# Mutating a minibinder against Thalassovita MarR

An arginine, long and tipped with a flat, positively charged group, projects from a helix at the site considered here. It belongs to the target, the DNA-binding transcriptional repressor MarR from Thalassovita.

Target sequence: MERNSDLSDLWGMQTVQSVVPSESCDNALQMALLRARDRVIGPLRSMLAHSGLTEQQWRVLRVLEEDTVLDATEIAERACLMLPSLTRILNTLESKELIRREPDPRDRRKQRISISRAGHDTIDAHLIEVQRLHKHLADQMGPHRLSTLVQLLLELDAVPAMEQANPE

Starting minibinder, 63 residues: MRRPLTRSQRRRIRELLKLIQDFAEMAAGDIEQGTPPGDEEAEEDLQFIAESLEEIRRILRSR

Co-folded model of the target and the binder:
């Protein structure tokens, strides 16, 4: 039964295996994520533009709605933004009076950021349309299947990074 | 003589490229809002892109 294939020969194939096969399920995940992002974010971005918001501004407001007071580093992590990008967004949101900044009583070099009353009103004004966008997906895919998809994506996000450099 | 990028320089360039990506998406959203204030916000986003790109070029020239 030995197909005489030596695992040493497959080791050479495994070196080539670091080069992901291009036509199979490995490529499907990458392409699916790119296409799914456009499917979800595109309609949201278009809807938000009618009220003078970018998708990134919306993302920051929703993070602040979930947790009442955060510092900039925490917001950047949760909103998937680089800190300088977030700083630009926060300046804009503050100029629109949608957020407040105040010094952190425990560390004067930090600021605590919270959503304002106007920020809450802005979210509320869009919730019906945001929920309608979500419902469209749920109706087309099945609500349970959409919920399972979200859960699997959260699990994917939690996968530890590969290719760690060895610390010296 | 040409020196390879250090680990720190590579990390910084990766950060700057991510910033450019973020600001490009923000600029797209700003433009979609239409003329003012979206136009003014888009110009600010483009300025941050330009600054980030110039810093990358500075790092590459310094080696």
């Amino acid at each position: 039964m030995e197909r005489n294939s030596d695992l040493s020969d497959l080791w050479g194939m495994q070196t080539v295996q670091s080069v992901v096969p291009s036509e199979s399920c490995d490529n499907a995940l990458q392409m699916a994520l790119l296409r799914a992002r456009d499917r979800v974010i595109g309609p949201l971005r278009s809807m938000l533009a009618h009220s003078g918001l970018t998708e990134q501004q919306w993302r920051v407001l929703r993070v602040l709605e979930e947790d009442t007071v955060l510092d900039a580093t925490e917001i950047a992590e949760r909103a998937c933004l680089m800190l300088p990008s977030l700083t630009r967004i926060l300046n804009t949101l503050e100029s629109k009076e949608l957020i407040r900044r105040e010094p952190d009583p425990r560390d004067r070099r930090k600021q605590r950021i919270s959503i304002s009353r106007a920020g809450h009103d802005t979210i509320d004004a869009h919730l019906i349309e945001v929920q309608r966008l979500h419902k469209h997906l749920a109706d087309q895919m099945g609500p349970h299947r959409l919920s399972t998809l979200v859960q699997l994506l959260l699990e994917l996000d939690a996968v530890p990074a590969m290719e760690q450099a060895n610390p010296e | 003589m040409r020196r390879p990028l250090t680990r720190s320089q590579r990390r910084r360039i990766r950060e700057l490229l991510k910033l450019i990506q973020d600001f490009a998406e923000m600029a797209a959203g700003d433009i979609e809002q239409g003329t003012p204030p979206g136009d003014e916000e888009a110009e600010e986003d483009l300025q941050f892109i330009a600054e980030s790109l110039e810093e990358i070029r500075r790092i590459l020239r310094s080696r």

All structures and binding outcomes here are computed, and none has been measured. Each step mutates the parent sequence, meaning the best design so far, and is compared with it. Mutated residues are always the binder's.

## Step 1: F48Y

Problem: Phe48, in helix 2, has no assignable contacts because the starting design cannot be placed reliably. How does F48Y affect binding?

Solution: Predicted binding improves, and F48Y is kept. Tyr48 grazes target Arg88, and its hydroxyl may suit that polar neighbour.

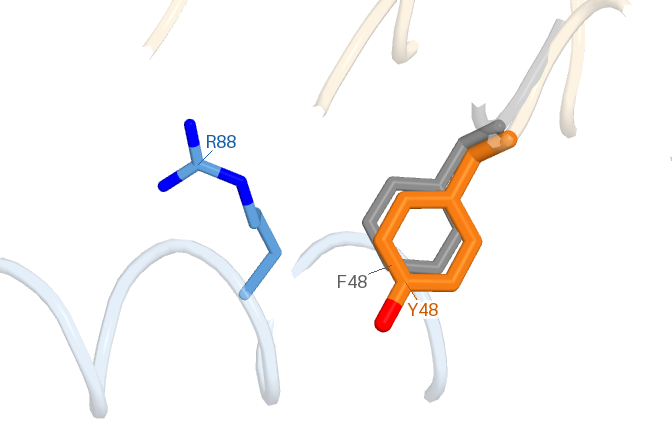
F48Y beside target Arg88, with the old side chain gray, the new one orange and the target blue. Here and below, any dashes link polar atoms that lie close in one sampled model; the text counts only contacts that most of the models share.

## Step 2: E15Y+L19F

Problem: In helix 1, Glu15 brushes target Met82, and Leu19 rests on target Met82 and Pro84. Does E15Y+L19F reduce affinity?

Solution: Yes, predicted affinity falls, and the pair is dropped. The binder's placement becomes uncertain, perhaps because two rings crowd this patch.

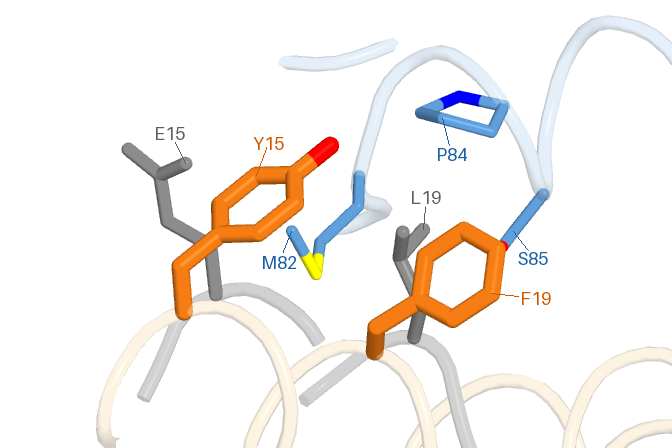
E15Y+L19F near target Met82, Pro84 and Ser85.

## Step 3: L19T

Problem: Leu19 lies against target Met82 and Pro84. Does L19T give a better, worse or equivalent binder?

Solution: A better one, as modelled, and L19T is kept. Thr19 holds both contacts, while binder Glu15, Asp22 and Phe23 settle against target Met82, Leu81 and Pro84 respectively. A smaller side chain probably lets the helix approach more closely.

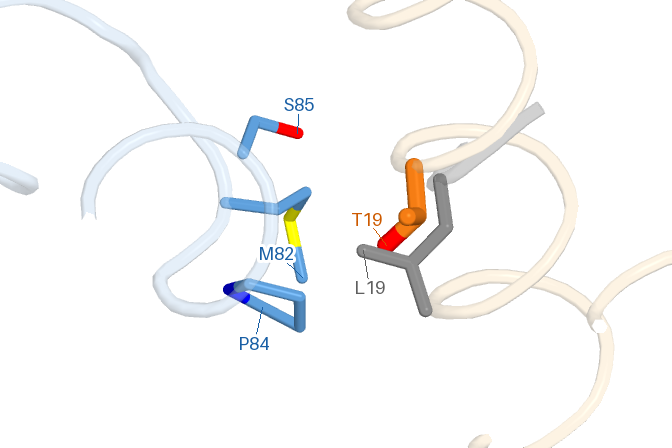
L19T near target Met82, Pro84 and Ser85.

## Step 4: M26E

Problem: Met26, in helix 1, contacts target Gln56, Arg88 and Ile89. Does M26E hurt or help?

Solution: It hurts predicted binding badly and is dropped. No reliable placement remains. This parent sequence may be unable to spare methionine's nonpolar contacts.

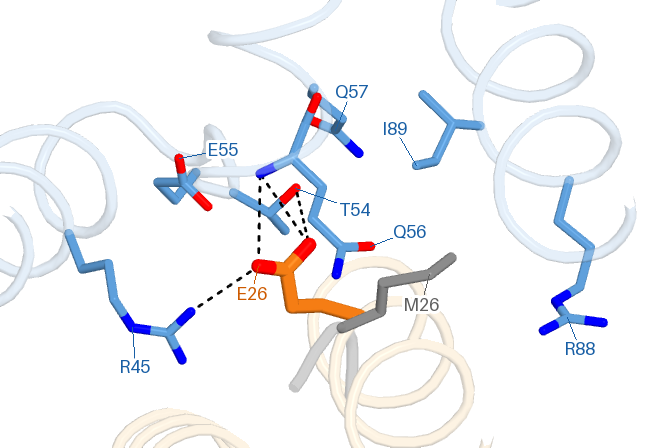
M26E among target Thr54, Gln56, Gln57, Arg88 and Ile89.

## Step 5: E15V+S52D

Problem: Glu15 leans on target Met82, while Ser52, in helix 2, has no regular partner. Is E15V+S52D likely to harm binding?

Solution: No, a benefit is predicted, and both are kept. Val15 stays on Met82, and Asp52 forms a salt bridge with target Arg88, a plausible source of the gain, though this step cannot separate the mutations. Several helix 1 contacts also shift, with binder Glu32 reaching target Ser46.

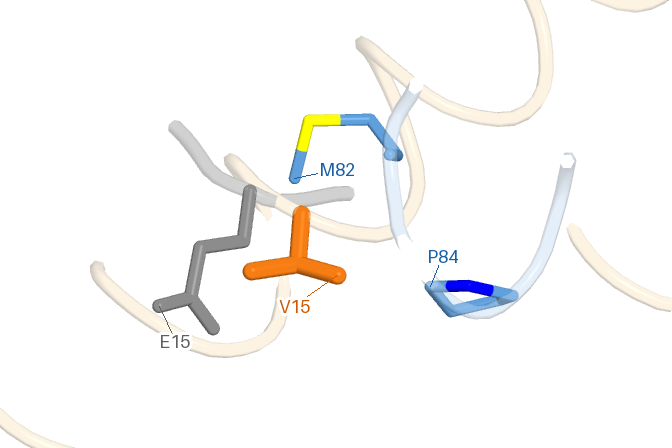
E15V near target Met82 and Pro84.

## Step 6: D22E+M26K

Problem: Asp22, in helix 1, touches target Leu81 and hydrogen-bonds to target Ser85 and the Met82 backbone. Met26 contacts target Thr54, Gln56 and Ile89. Should you expect D22E+M26K to boost binding?

Solution: No, expect a steep decline. The pair is dropped, and its placement is uncertain. Glutamate may overreach aspartate's hydrogen bonds, or lysine may be unwelcome near the target's arginines.

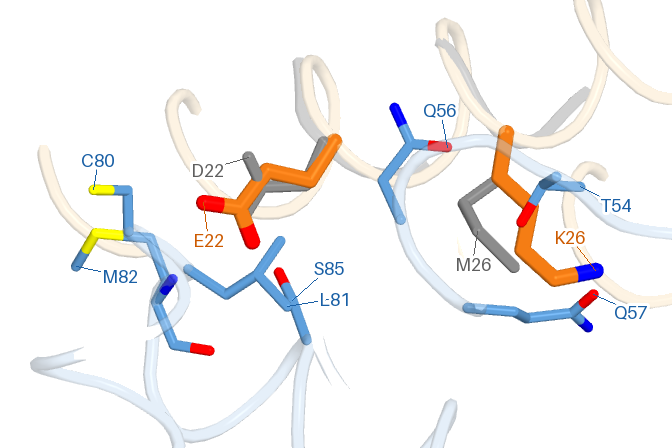
D22E+M26K laid onto the earlier design's pose, near target Thr54, Gln56, Met82 and Ser85.

## Step 7: E25D

Problem: Glu25, in helix 1, forms a salt bridge with target Arg37. What effect does E25D have?

Solution: Predicted binding is about the same, and Glu25 stays. The shorter Asp25 loses the bridge and only skims target Arg45 and Gln56, so retaining the negative charge may be enough.

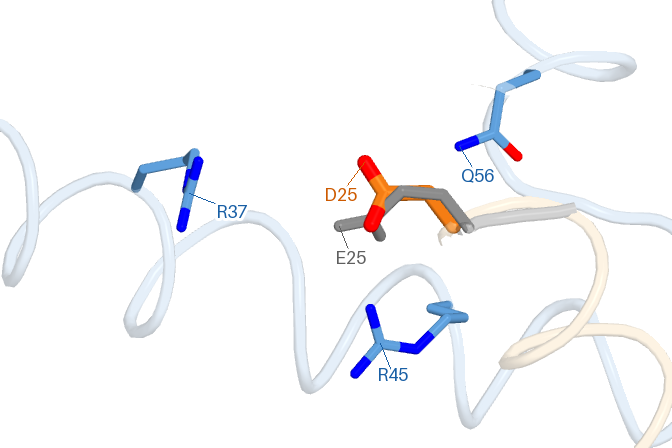
E25D near target Arg37, Arg45 and Gln56.

## Step 8: R14W

Problem: Arg14, in helix 1, makes no lasting target contact. Does R14W reduce affinity?

Solution: No, it raises predicted affinity and is kept. Trp14 makes only glancing contact with target Met82, too little to explain the gain.

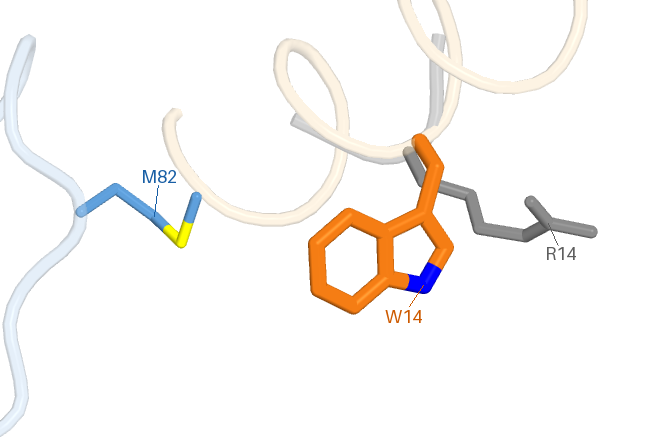
R14W beside target Met82.

## Step 9: Y48V

Problem: Tyr48 now lies against target Arg88. Is Y48V better, worse or equivalent?

Solution: It is predicted to bind far worse, and Tyr48 stays. Val48 still meets Arg88, but a short, branched side chain probably cannot cover the arginine as a ring does.

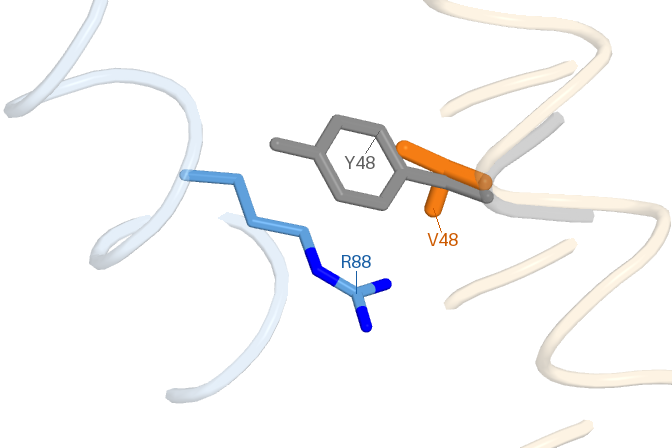
Y48V beside target Arg88.

## Step 10: Y48L

Problem: Starting again from Tyr48 on target Arg88, does Y48L hurt or help?

Solution: It hurts predicted binding and is dropped. Leu48 touches Arg88, which gains bonds to binder Glu41, Glu44 and Asp45 but loses its bridge to binder Asp52. Tyrosine may hold the arginine in a more useful position.

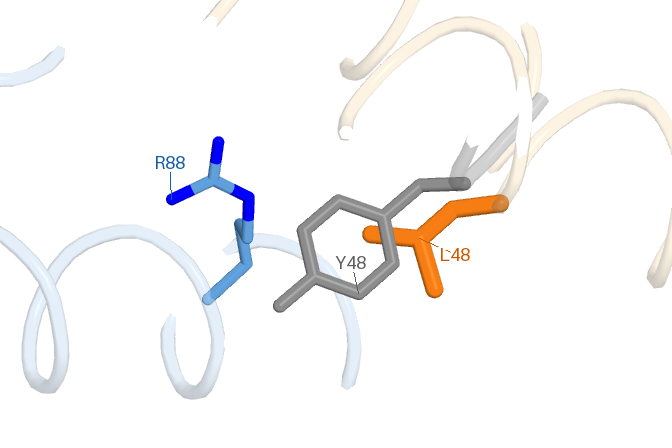
Y48L beside target Arg88.

## Step 11: M26E+E44N

Problem: Met26 sits against target Thr54, Gln56 and Ile89, while Glu44, in helix 2, has no regular partner. Is M26E+E44N likely to be harmful?

Solution: No, it is predicted to be beneficial, and both are kept. Glu26 hydrogen-bonds to target Thr54, Gln56 and Gln57 and still touches Ile89. Binder Asp22 gains a backbone hydrogen bond to target Gln56, Phe23 reaches target Ile89, and Glu25 trades its Gln56 bond for a bridge to target Arg45. Asn44 finds no partner. Since M26E fares badly in step 4, its effect appears to depend on the surrounding sequence.

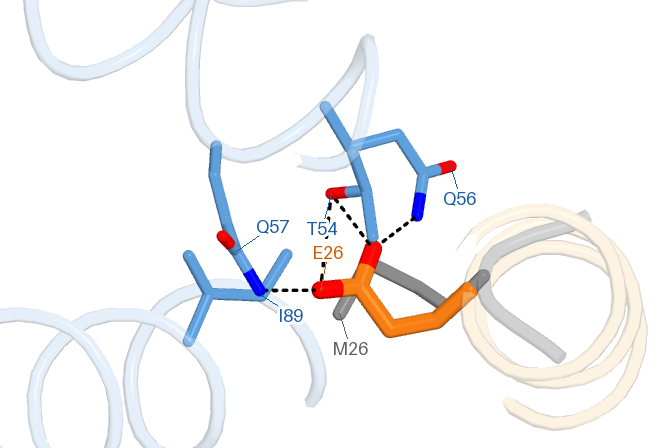
M26E among target Thr54, Gln56, Gln57 and Ile89.

## Step 12: E26M

Problem: Glu26 hydrogen-bonds to target Thr54, Gln56 and Gln57. Should you expect E26M to boost binding?

Solution: No, expect little change, so Glu26 stays. Met26 regains its former contacts, and the neighbouring changes of step 11 reverse. This points to E44N as the source of that step's gain, although the contacts do not explain why.

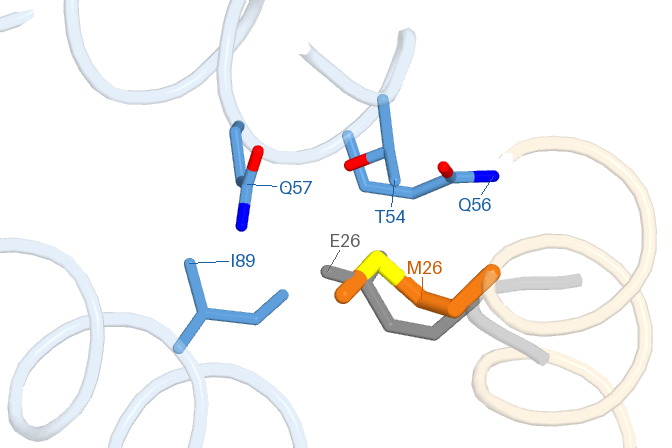
E26M among target Thr54, Gln56, Gln57 and Ile89.

## Step 13: T19F+D22F

Problem: Thr19 rests on target Pro84, and Asp22 hydrogen-bonds to target Gln56, Met82 and Ser85. How does T19F+D22F affect binding?

Solution: Predicted binding suffers greatly, and the pair is dropped. The binder no longer docks reliably. Added bulk and the loss of aspartate's hydrogen bonds could each contribute.

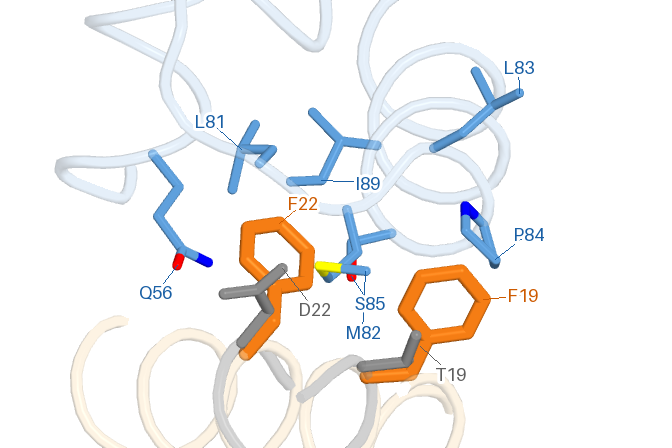
T19F+D22F laid onto the earlier design's pose, near target Gln56, Met82, Pro84 and Ser85.

## Step 14: Q33E

Problem: Gln33, in helix 1, contacts target Ala49 and hydrogen-bonds to the backbone of target Gly52. Does Q33E reduce affinity?

Solution: Yes, predicted affinity falls, and Gln33 stays. Glu33 still touches Gly52 but loses Ala49 and the hydrogen bond, probably because it lacks glutamine's donor group. Binder Glu25 also loses target Arg45 and sits near the like-charged target Glu55.

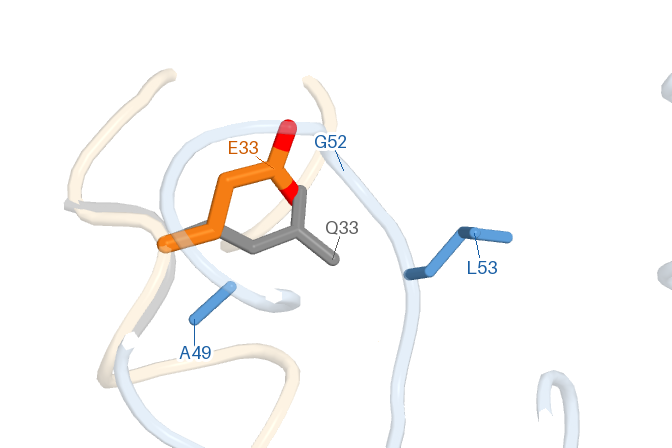
Q33E near target Ala49, Gly52 and Leu53.

## Step 15: E25R+E32A

Problem: Glu25 bridges target Arg37 and Arg45. Glu32, also in helix 1, hydrogen-bonds to target Ser46 and touches target Ala49. Is E25R+E32A better, worse or equivalent?

Solution: It is a worse binder, as modelled, and is dropped. Arg25 puts positive charge near Arg37, and Ala32 merely brushes Ala49. Repulsion, the missing hydrogen bond or both may be responsible.

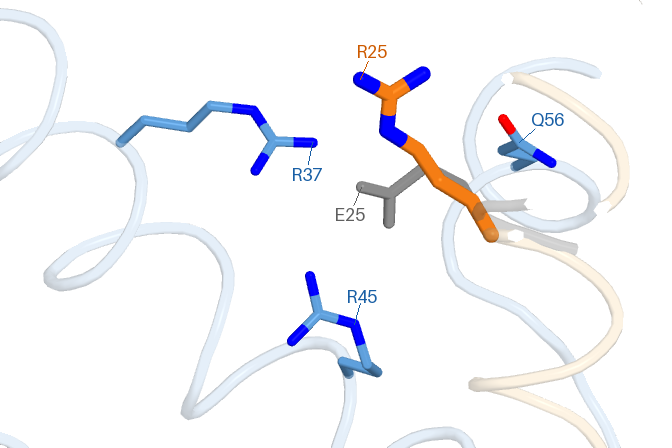
E25R near target Arg37, Arg45 and Gln56.

## Step 16: D52S

Problem: Asp52 forms a salt bridge with target Arg88. Does D52S hurt or help?

Solution: It hurts predicted binding severely, and Asp52 stays. Ser52 has no stable partner, and binder Phe23 loses target Ile89. This single reversal supports a major role for the bridge gained in step 5.

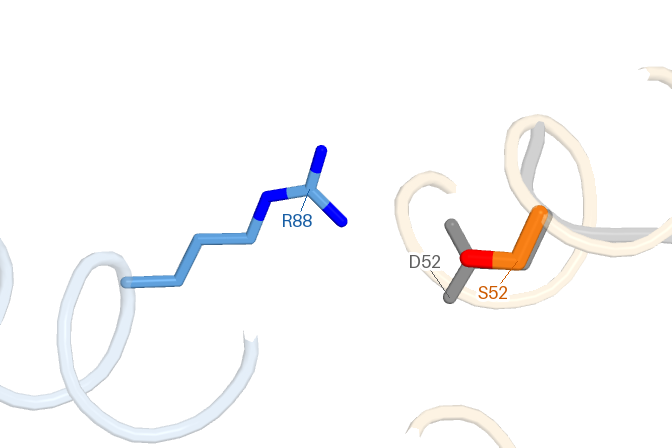
D52S beside target Arg88.

## Step 17: E26L

Problem: Glu26 hydrogen-bonds to target Thr54, Gln56 and Gln57 and touches target Ile89. Is E26L likely to be harmful?

Solution: Yes, a large loss is predicted, and Glu26 stays. Leu26 contacts Thr54, Gln56 and Ile89, while binder Asp22 and Glu25 lose their bonds to target Gln56 and Arg45 respectively. Methionine does the same without penalty, so leucine's branched shape may be the difficulty.

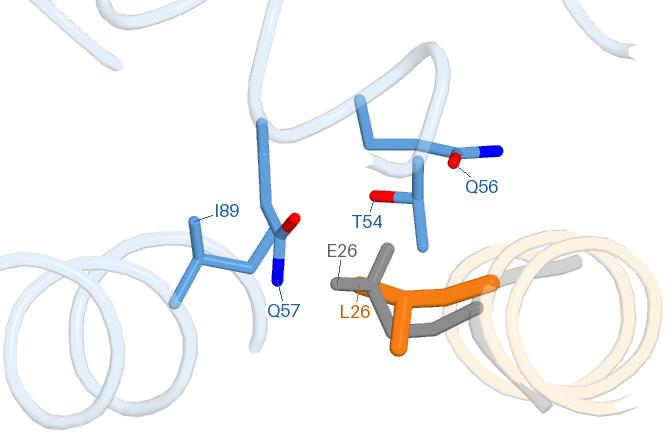
E26L among target Thr54, Gln56, Gln57 and Ile89.

## R14W+E15V+L19T+M26E+E44N+F48Y+S52D

The best design comes from step 11. It has a confidently modelled interface and is predicted to bind far better than the start.

Final sequence: MRRPLTRSQRRRIWVLLKTIQDFAEEAAGDIEQGTPPGDEEAENDLQYIAEDLEEIRRILRSR

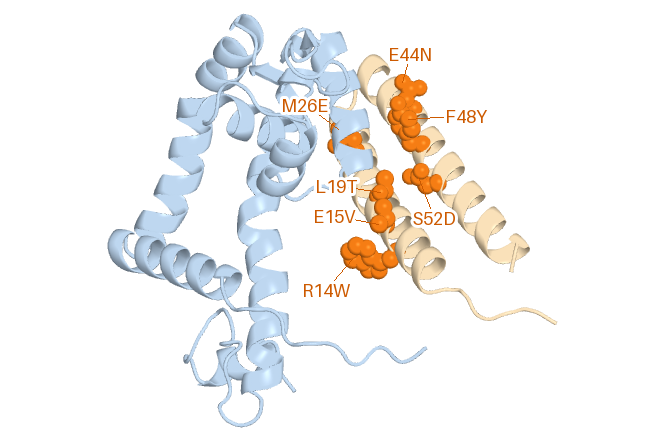
The final complex, with the target pale blue, the binder pale orange and side chains that differ from the start as orange spheres.

## What this target wants from a binder

On binder helix 2, the predictions favor tyrosine at 48 and aspartate at 52, both engaging target Arg88. On helix 1, they favor a small threonine at 19 against target Pro84, and aspartate at 22 bonding to target Met82 and Ser85. Further along, they favor an acid at 25 facing target Arg37 and Arg45, and glutamine at 33 for the backbone of target Gly52.

Position 26 accepts methionine or, in the later sequence, glutamate. Binder Trp14 and Asn44 appear helpful for unclear reasons, while Val15 and Glu32 make contacts whose value is not isolated.

The predictions argue against valine or leucine at 48, serine at 52, leucine at 26 and glutamate at 33. On the weaker evidence of paired mutations, they also discourage aromatic rings at 15, 19 and 22, and positive charge at 25 or 26.